Reading nanobody substitutions against a glyoxalase-family protein

An arginine stands out from a helix of the target, offering both a positive charge and a long hydrocarbon stem. The target is a Glyoxalase/Bleomycin resistance protein/Dihydroxybiphenyl dioxygenase from Pleosporomycetidae, and the binder is a 118-residue nanobody. All structures and binding outcomes here are computed rather than measured.

Target sequence: MAEATPFNRVLNHIALHVPDLDAAITFYTRVLGFRKLQNLPRCTDRSTDPSAPIFRIYDSRLHKVKVAFLATGNSVGFELFQFIDPPMSAPASFDYTRGGVFHFAVTDPDPEALCARVVAAGGRKIGETVSPASTEGEEVRTVALYVLDPWGNTIEACSCSFEKMMANRN

Starting nanobody: ELQLVESGGGLVQAGGSLTVSCAASGRTSSINISGWSRQAPGKERELVAVIFREGDIIYADTVKGRFTISRDNAKNTLYLQMNSLKPEDTAMYYCAAFLVGSNTNAYWGQGTQVTVSG

Predicted structure:
Amino acid sequence: MAEATPFNRVLNHIALHVPDLDAAITFYTRVLGFRKLQNLPRCTDRSTDPSAPIFRIYDSRLHKVKVAFLATGNSVGFELFQFIDPPMSAPASFDYTRGGVFHFAVTDPDPEALCARVVAAGGRKIGETVSPASTEGEEVRTVALYVLDPWGNTIEACSCSFEKMMANRN
Amino acid sequence: ELQLVESGGGLVQAGGSLTVSCAASGRTSSINISGWSRQAPGKERELVAVIFREGDIIYADTVKGRFTISRDNAKNTLYLQMNSLKPEDTAMYYCAAFLVGSNTNAYWGQGTQVTVSG
Repeated sequence: MAEATPFNRVLNHIALHVPDLDAAITFYTRVLGFRKLQNLPRCTDRSTDPSAPIFRIYDSRLHKVKVAFLATGNSVGFELFQFIDPPMSAPASFDYTRGGVFHFAVTDPDPEALCARVVAAGGRKIGETVSPASTEGEEVRTVALYVLDPWGNTIEACSCSFEKMMANRN
Repeated sequence: ELQLVESGGGLVQAGGSLTVSCAASGRTSSINISGWSRQAPGKERELVAVIFREGDIIYADTVKGRFTISRDNAKNTLYLQMNSLKPEDTAMYYCAAFLVGSNTNAYWGQGTQVTVSG
């Protein structure tokens, strides 16, 4: 007998490595508007709490880490990790030749204004803003651009929902 | 209508201290983000520090622990206190501000030169 088709899962959260957690919390709350879920970051240290759940998941190299928990505008979780021991081994960069998750995207009705805020706070724009060519009958104008946060993480800003962006691409 | 004027630059020996100032006039109540950037000869402009309307601060890694950004809202003045200066800190220092509801551009001052010798 055929098995039941699995239901469509929702995205729960994503996580980033950052070298300076307090600065990253400030950036993602003040520039992107993400909401803090807790007043203080969670700091976990193997020397003082060897039974913490994170040490049952991560291998014995992990000794100390700080984590902040944020929520996006549609309640998807956004975790910021600062690994203290061992520290992050390489900075983030815009490198489309390296595998793994390399960017995330947010919706903002004015991506250029968001880009200006990102740059003001120490990020930078990557390349040019793109939009579809004008054609008669198109209902949604798509605008997208890429930025880096101050630590090299890639963020795409899109003018509308992902489904609307894709509907205009033929 | 927002105008920004830097002052306080000069020549200082390595290990010394200097404070630069940025006087703002015009639409100062609309400032959302303000801060300092610097540009050394032959290099791109880089962020030094920013302060948000809410008081939160981000520093560039290269200055953290040595530089302090602050503001006096009564005087509409932004400060950068620079301690433990190094020759690598030699640059033109620019004040910048972004307004609430701003379009795509920052307002910039003309800059003040900081030169660290020795």

Numbering runs sequentially along each chain, without an antibody scheme. Each variant is made from the incumbent, the best binder design so far.

Which direction does binding move with N32E? Sharply upward, in the prediction. The CDR1 asparagine only grazes target R117, whereas the longer, negatively charged glutamate forms a salt bridge with it, which likely explains the gain. This variant becomes the incumbent.

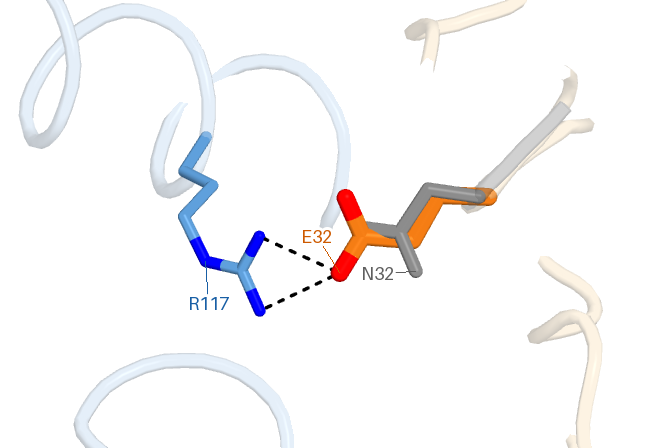
N32E beside target R117, with the old side chain gray, the new one orange and the target blue. In every panel, a dashed line is a polar contact in that particular model; the text follows the consensus of the predictions, so the two can differ.

Does the D56L variant outperform the incumbent? No, it is predicted to bind far worse and is dropped. In CDR2, D56 rests against target T26 and forms a salt bridge with R30. Leucine cannot pair with that charge, which may be why no reliable bound arrangement emerges.

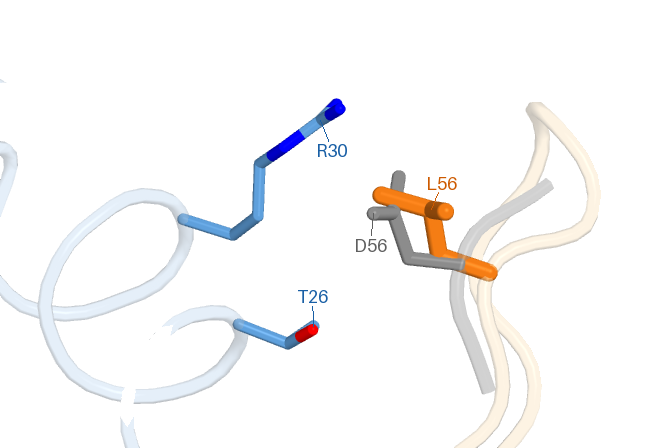
D56L with target T26 and R30.

What would you predict for target engagement with I33L and D56H together? Probably much weaker engagement, so the incumbent stays. I33 in CDR1 lies against target A120 beforehand, but the variant cannot be placed with confidence. Removing the aspartate that pairs with target R30 is a plausible cause, though the leucine may contribute.

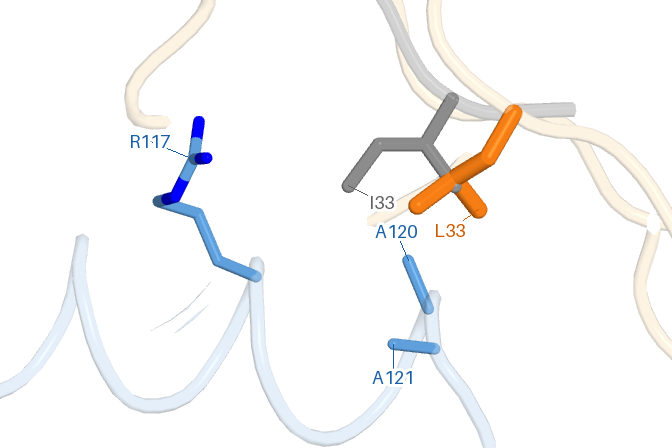
I33L with target R117, A120 and A121.

Which way does V50L move binding? Nowhere; predicted binding stays about flat, and valine remains. Either side chain at this CDR2 position sits against target A121. With leucine, binder I33 loses target A120 and binder L47 loses target G122, at no evident cost.

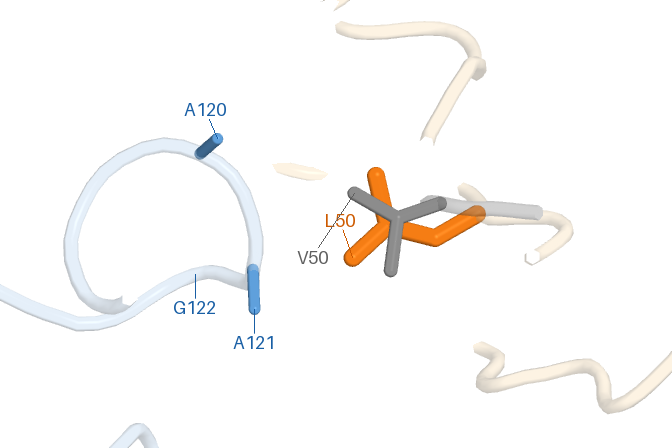
V50L with target A120, A121 and G122.

Is it fair to say that I58T beats the incumbent? No, its predicted binding falls far short, and isoleucine stays. This CDR2 side chain covers target A23, T26 and F27, while threonine reaches only A23 and T26. The smaller, more polar residue seems a poor match for the hydrophobic surface at F27, even though binder I33 gains contact with target R117.

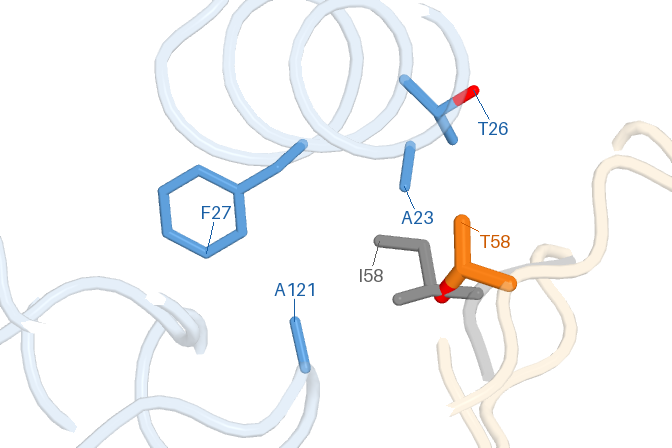
I58T with target A23, T26, F27 and A121.

What consequence do you expect from F98A? Probably stronger engagement, making this the incumbent. The CDR3 phenylalanine presses on target A116, R117 and A120, which alanine hardly reaches. Elsewhere, binder I33, L47 and A106 gain contacts with target R117, P150 and V119, respectively. Removing the ring may let the surrounding surface settle closer.

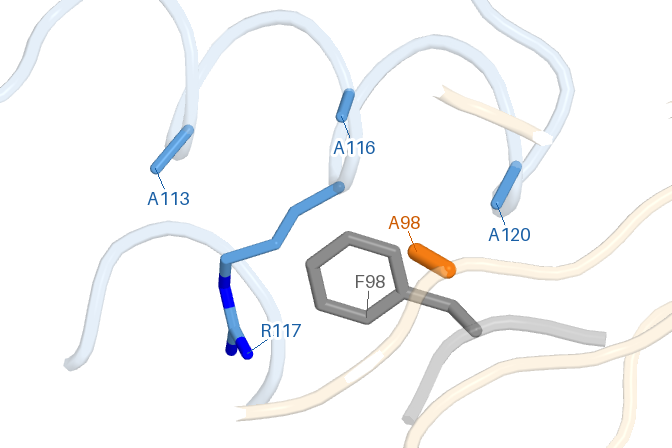
F98A with target A113, A116, R117 and A120.

Where does binding go with T104W? It stays roughly level in the prediction, so threonine is kept. T104 in CDR3 skims target E112 and A116. Tryptophan lies against target E112 and A113 and hydrogen-bonds to D110, as binder S102 now does too. The contacts do not explain why this brings no gain.

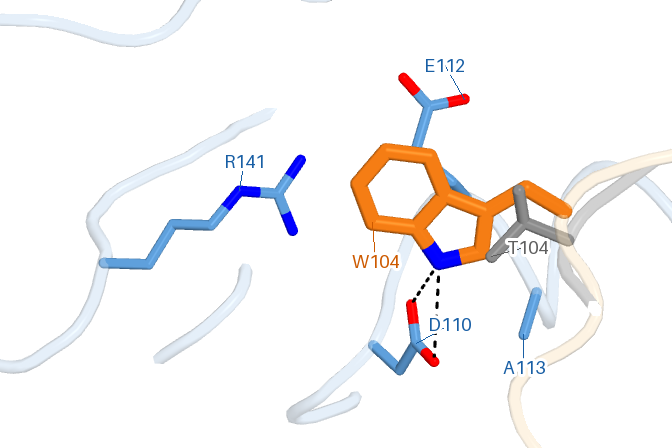
T104W with target D110, E112, A113 and R141.

Does combining I33L with A106K improve on the incumbent? No, modelled binding is far worse, and neither is kept. I33 touches target R117, A120 and A121, but leucine retains only A120. In CDR3, lysine keeps alanine's contact with target V119 and adds A120. Binder L47, V50 and W108 lose target P150, A121 and V119, respectively, suggesting a disturbed fit that cannot be assigned to either substitution alone.

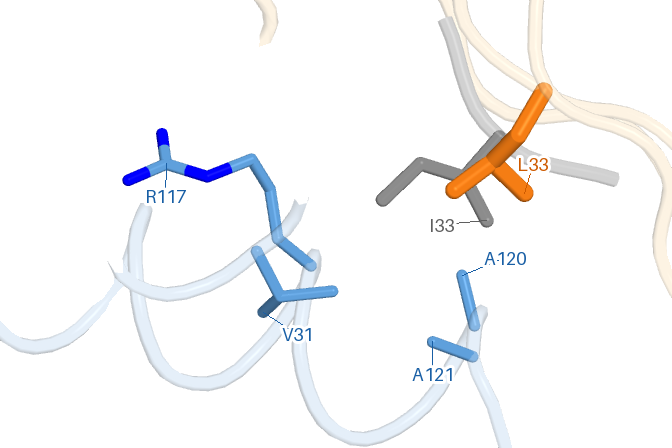
I33L with target V31, R117, A120 and A121.

How should engagement respond to V100E with N103D? It probably strengthens, and both CDR3 substitutions join the incumbent. Position 100 has no lasting target contact before or after. Position 103 goes from none to brushing target A113 and A116, and binder A98 now meets target R117. Added negative charge might suit that arginine's neighborhood, but the contacts explain little, and neither substitution can claim the credit.

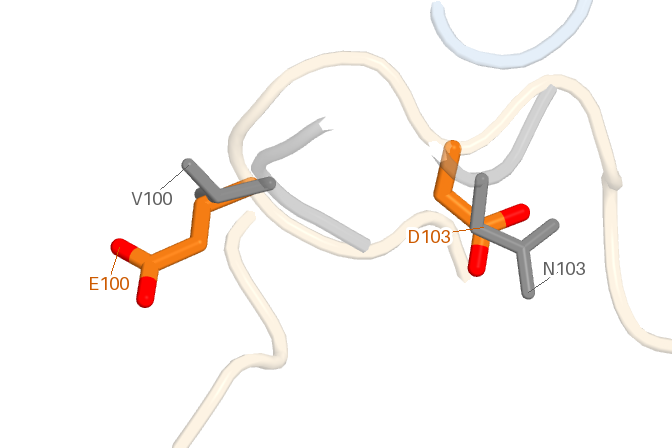
V100E and N103D, with no target residue near enough to draw.

In which direction do E54W and G101I take binding? Steeply downward, by prediction, so both are discarded. E54 in CDR2 lies along target R30 and forms a salt bridge with it, while G101 in CDR3 just grazes target A113. The variant has no dependable pose. Either the lost charge or the loss of glycine's flexibility could be responsible.

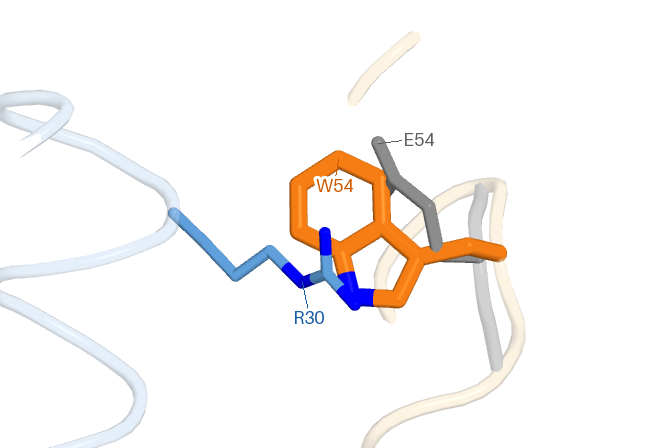
E54W with target R30, the variant laid onto the earlier design's pose.

Would you say that D103F with N105V outperforms the incumbent? It is predicted to underperform and is set aside. Before and after, CDR3 position 103 lightly touches target A113 and A116, and position 105 lightly touches A116. Binder A98 loses target R117. The pair apparently trades polar groups for hydrophobic ones that find little to bury against.

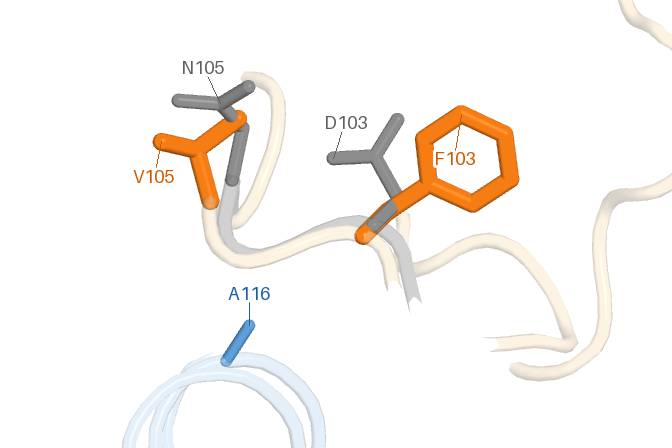
D103F and N105V with target A116.

What do you predict for E32D with G101M? Probably no real change in engagement, and the incumbent stands. Aspartate preserves the salt bridge to target R117, while methionine gives up glycine's faint contact with target A113. Charge seems to matter more than length at position 32, although the two effects could offset each other.

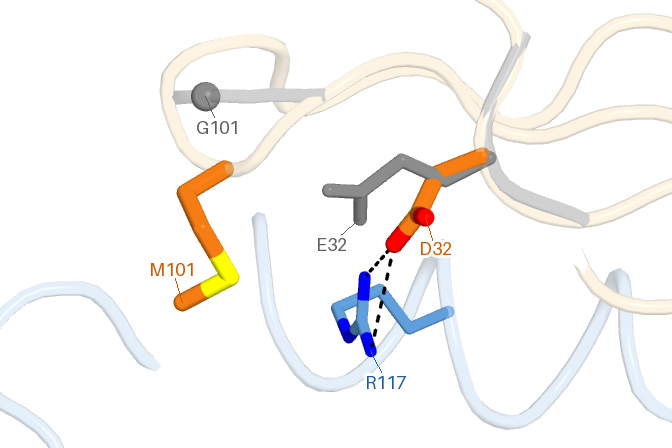
E32D and G101M with target R117.

Which way does binding move with A106K alone? Downward, in the model, so alanine stays. Both residues contact target A116 and V119, but lysine brings its positive charge near target K125. Binder L47 also loses target P150, and binder A98 loses target R117. Repulsion and crowding are both plausible, and the added bulk may also have troubled the earlier pairing with I33L.

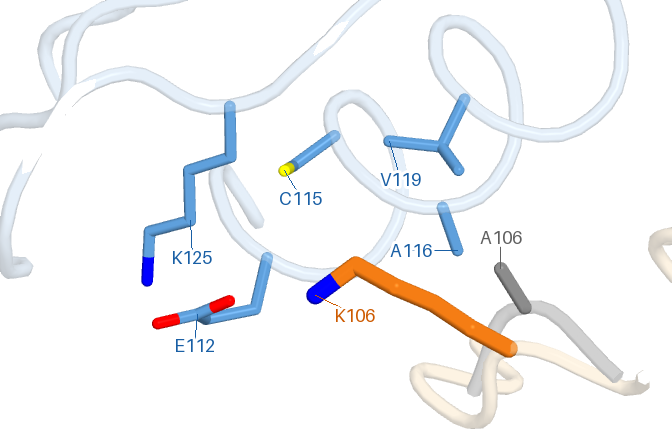
A106K with target E112, C115, A116, V119 and K125.

Is F52Q an improvement on the incumbent? No, it is expected to bind far worse and is not kept. The CDR2 phenylalanine nestles against target T26, R30 and V31, and with glutamine no trustworthy pose is found. A flexible amide presumably cannot replace a flat, hydrophobic ring beside valine and the arginine stem.

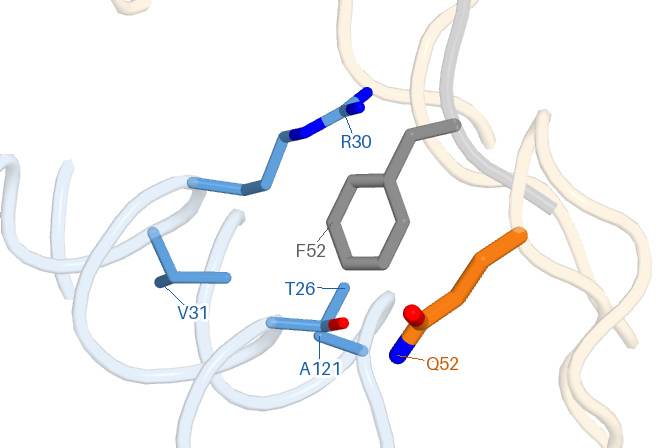
F52Q with target T26, R30, V31 and A121.

What happens to engagement with I58R and Y59W? It probably becomes much weaker, leaving the incumbent in place. In CDR2, I58 covers target A23, T26 and F27, while Y59 scarcely meets target D20. The variant's placement is uncertain. A charge on that largely nonpolar patch is a likely problem, consistent with I58T, but the tryptophan's effect is not separated.

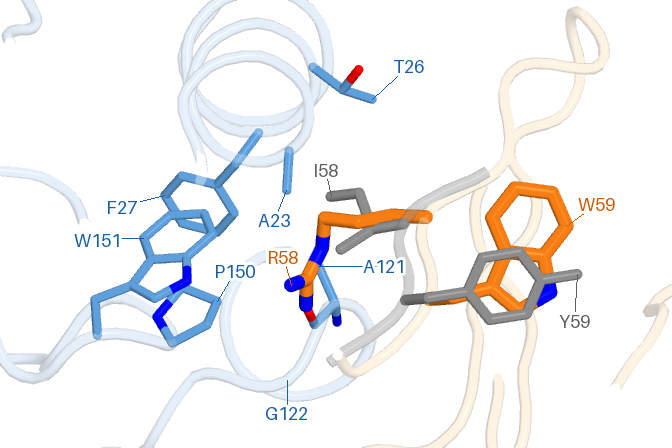
I58R and Y59W with target A23, T26, F27, A121, G122, P150 and W151.

Where do D56Y and T104Q send binding? Downward, according to the prediction, and neither is adopted. Tyrosine touches target T26 and R30 but forfeits the salt bridge. Glutamine keeps threonine's contact with target E112, adds A113 and hydrogen-bonds to D110, while binder A98 loses target R117. Every variant that replaces D56 fares worse, which points to the missing charge.

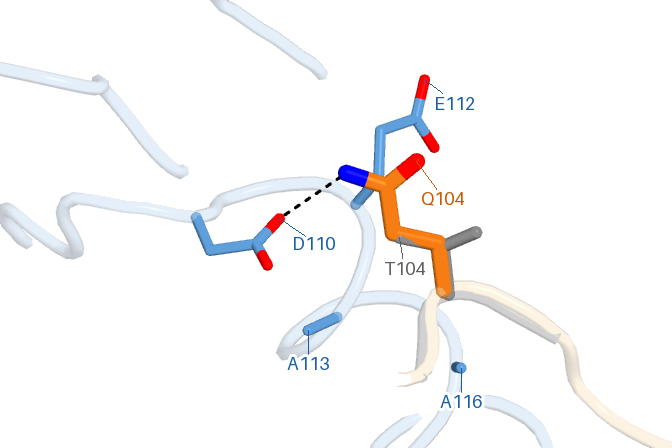
T104Q with target D110, E112, A113 and A116.

The best design overall carries N32E, F98A, V100E and N103D, and is predicted to bind far better than the start, with a confidently modelled interface.

Final nanobody: ELQLVESGGGLVQAGGSLTVSCAASGRTSSIEISGWSRQAPGKERELVAVIFREGDIIYADTVKGRFTISRDNAKNTLYLQMNSLKPEDTAMYYCAAALEGSDTNAYWGQGTQVTVSG

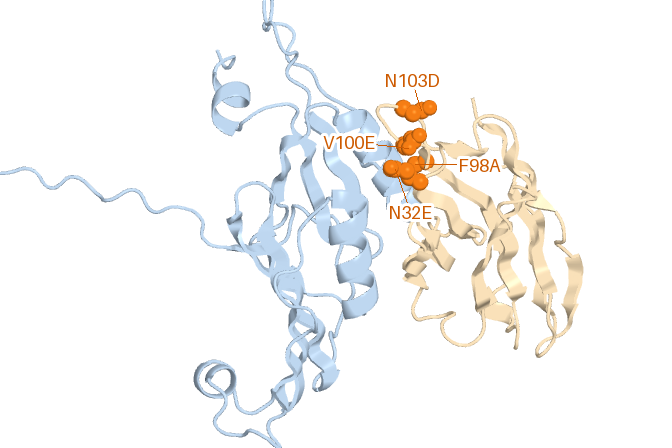
The whole final complex, with the target pale blue, the binder pale orange and side chains that differ from the start as orange spheres.

For this target, the predictions favor acidic side chains facing its arginines: glutamate, or apparently aspartate, at binder position 32 for target R117, and binder D56, probably with E54, for target R30. The modelled framework adds salt bridges from binder E44 to target R124 and binder K64 to target D20, though no variant tests them. The predictions also favor a hydrophobic center, with aromatic binder F52 against target T26, R30 and V31, binder I58 over target A23, T26 and F27, and binder I33 retained beside target A120.

In CDR3, they favor small residues at 98 and 106 and the acidic pair at 100 and 103, while extra contacts at 104 show no benefit. They weigh against removing the acids facing target R30, making binder positions 52 or 58 polar, making 103 and 105 hydrophobic together, and placing a positive charge near target K125.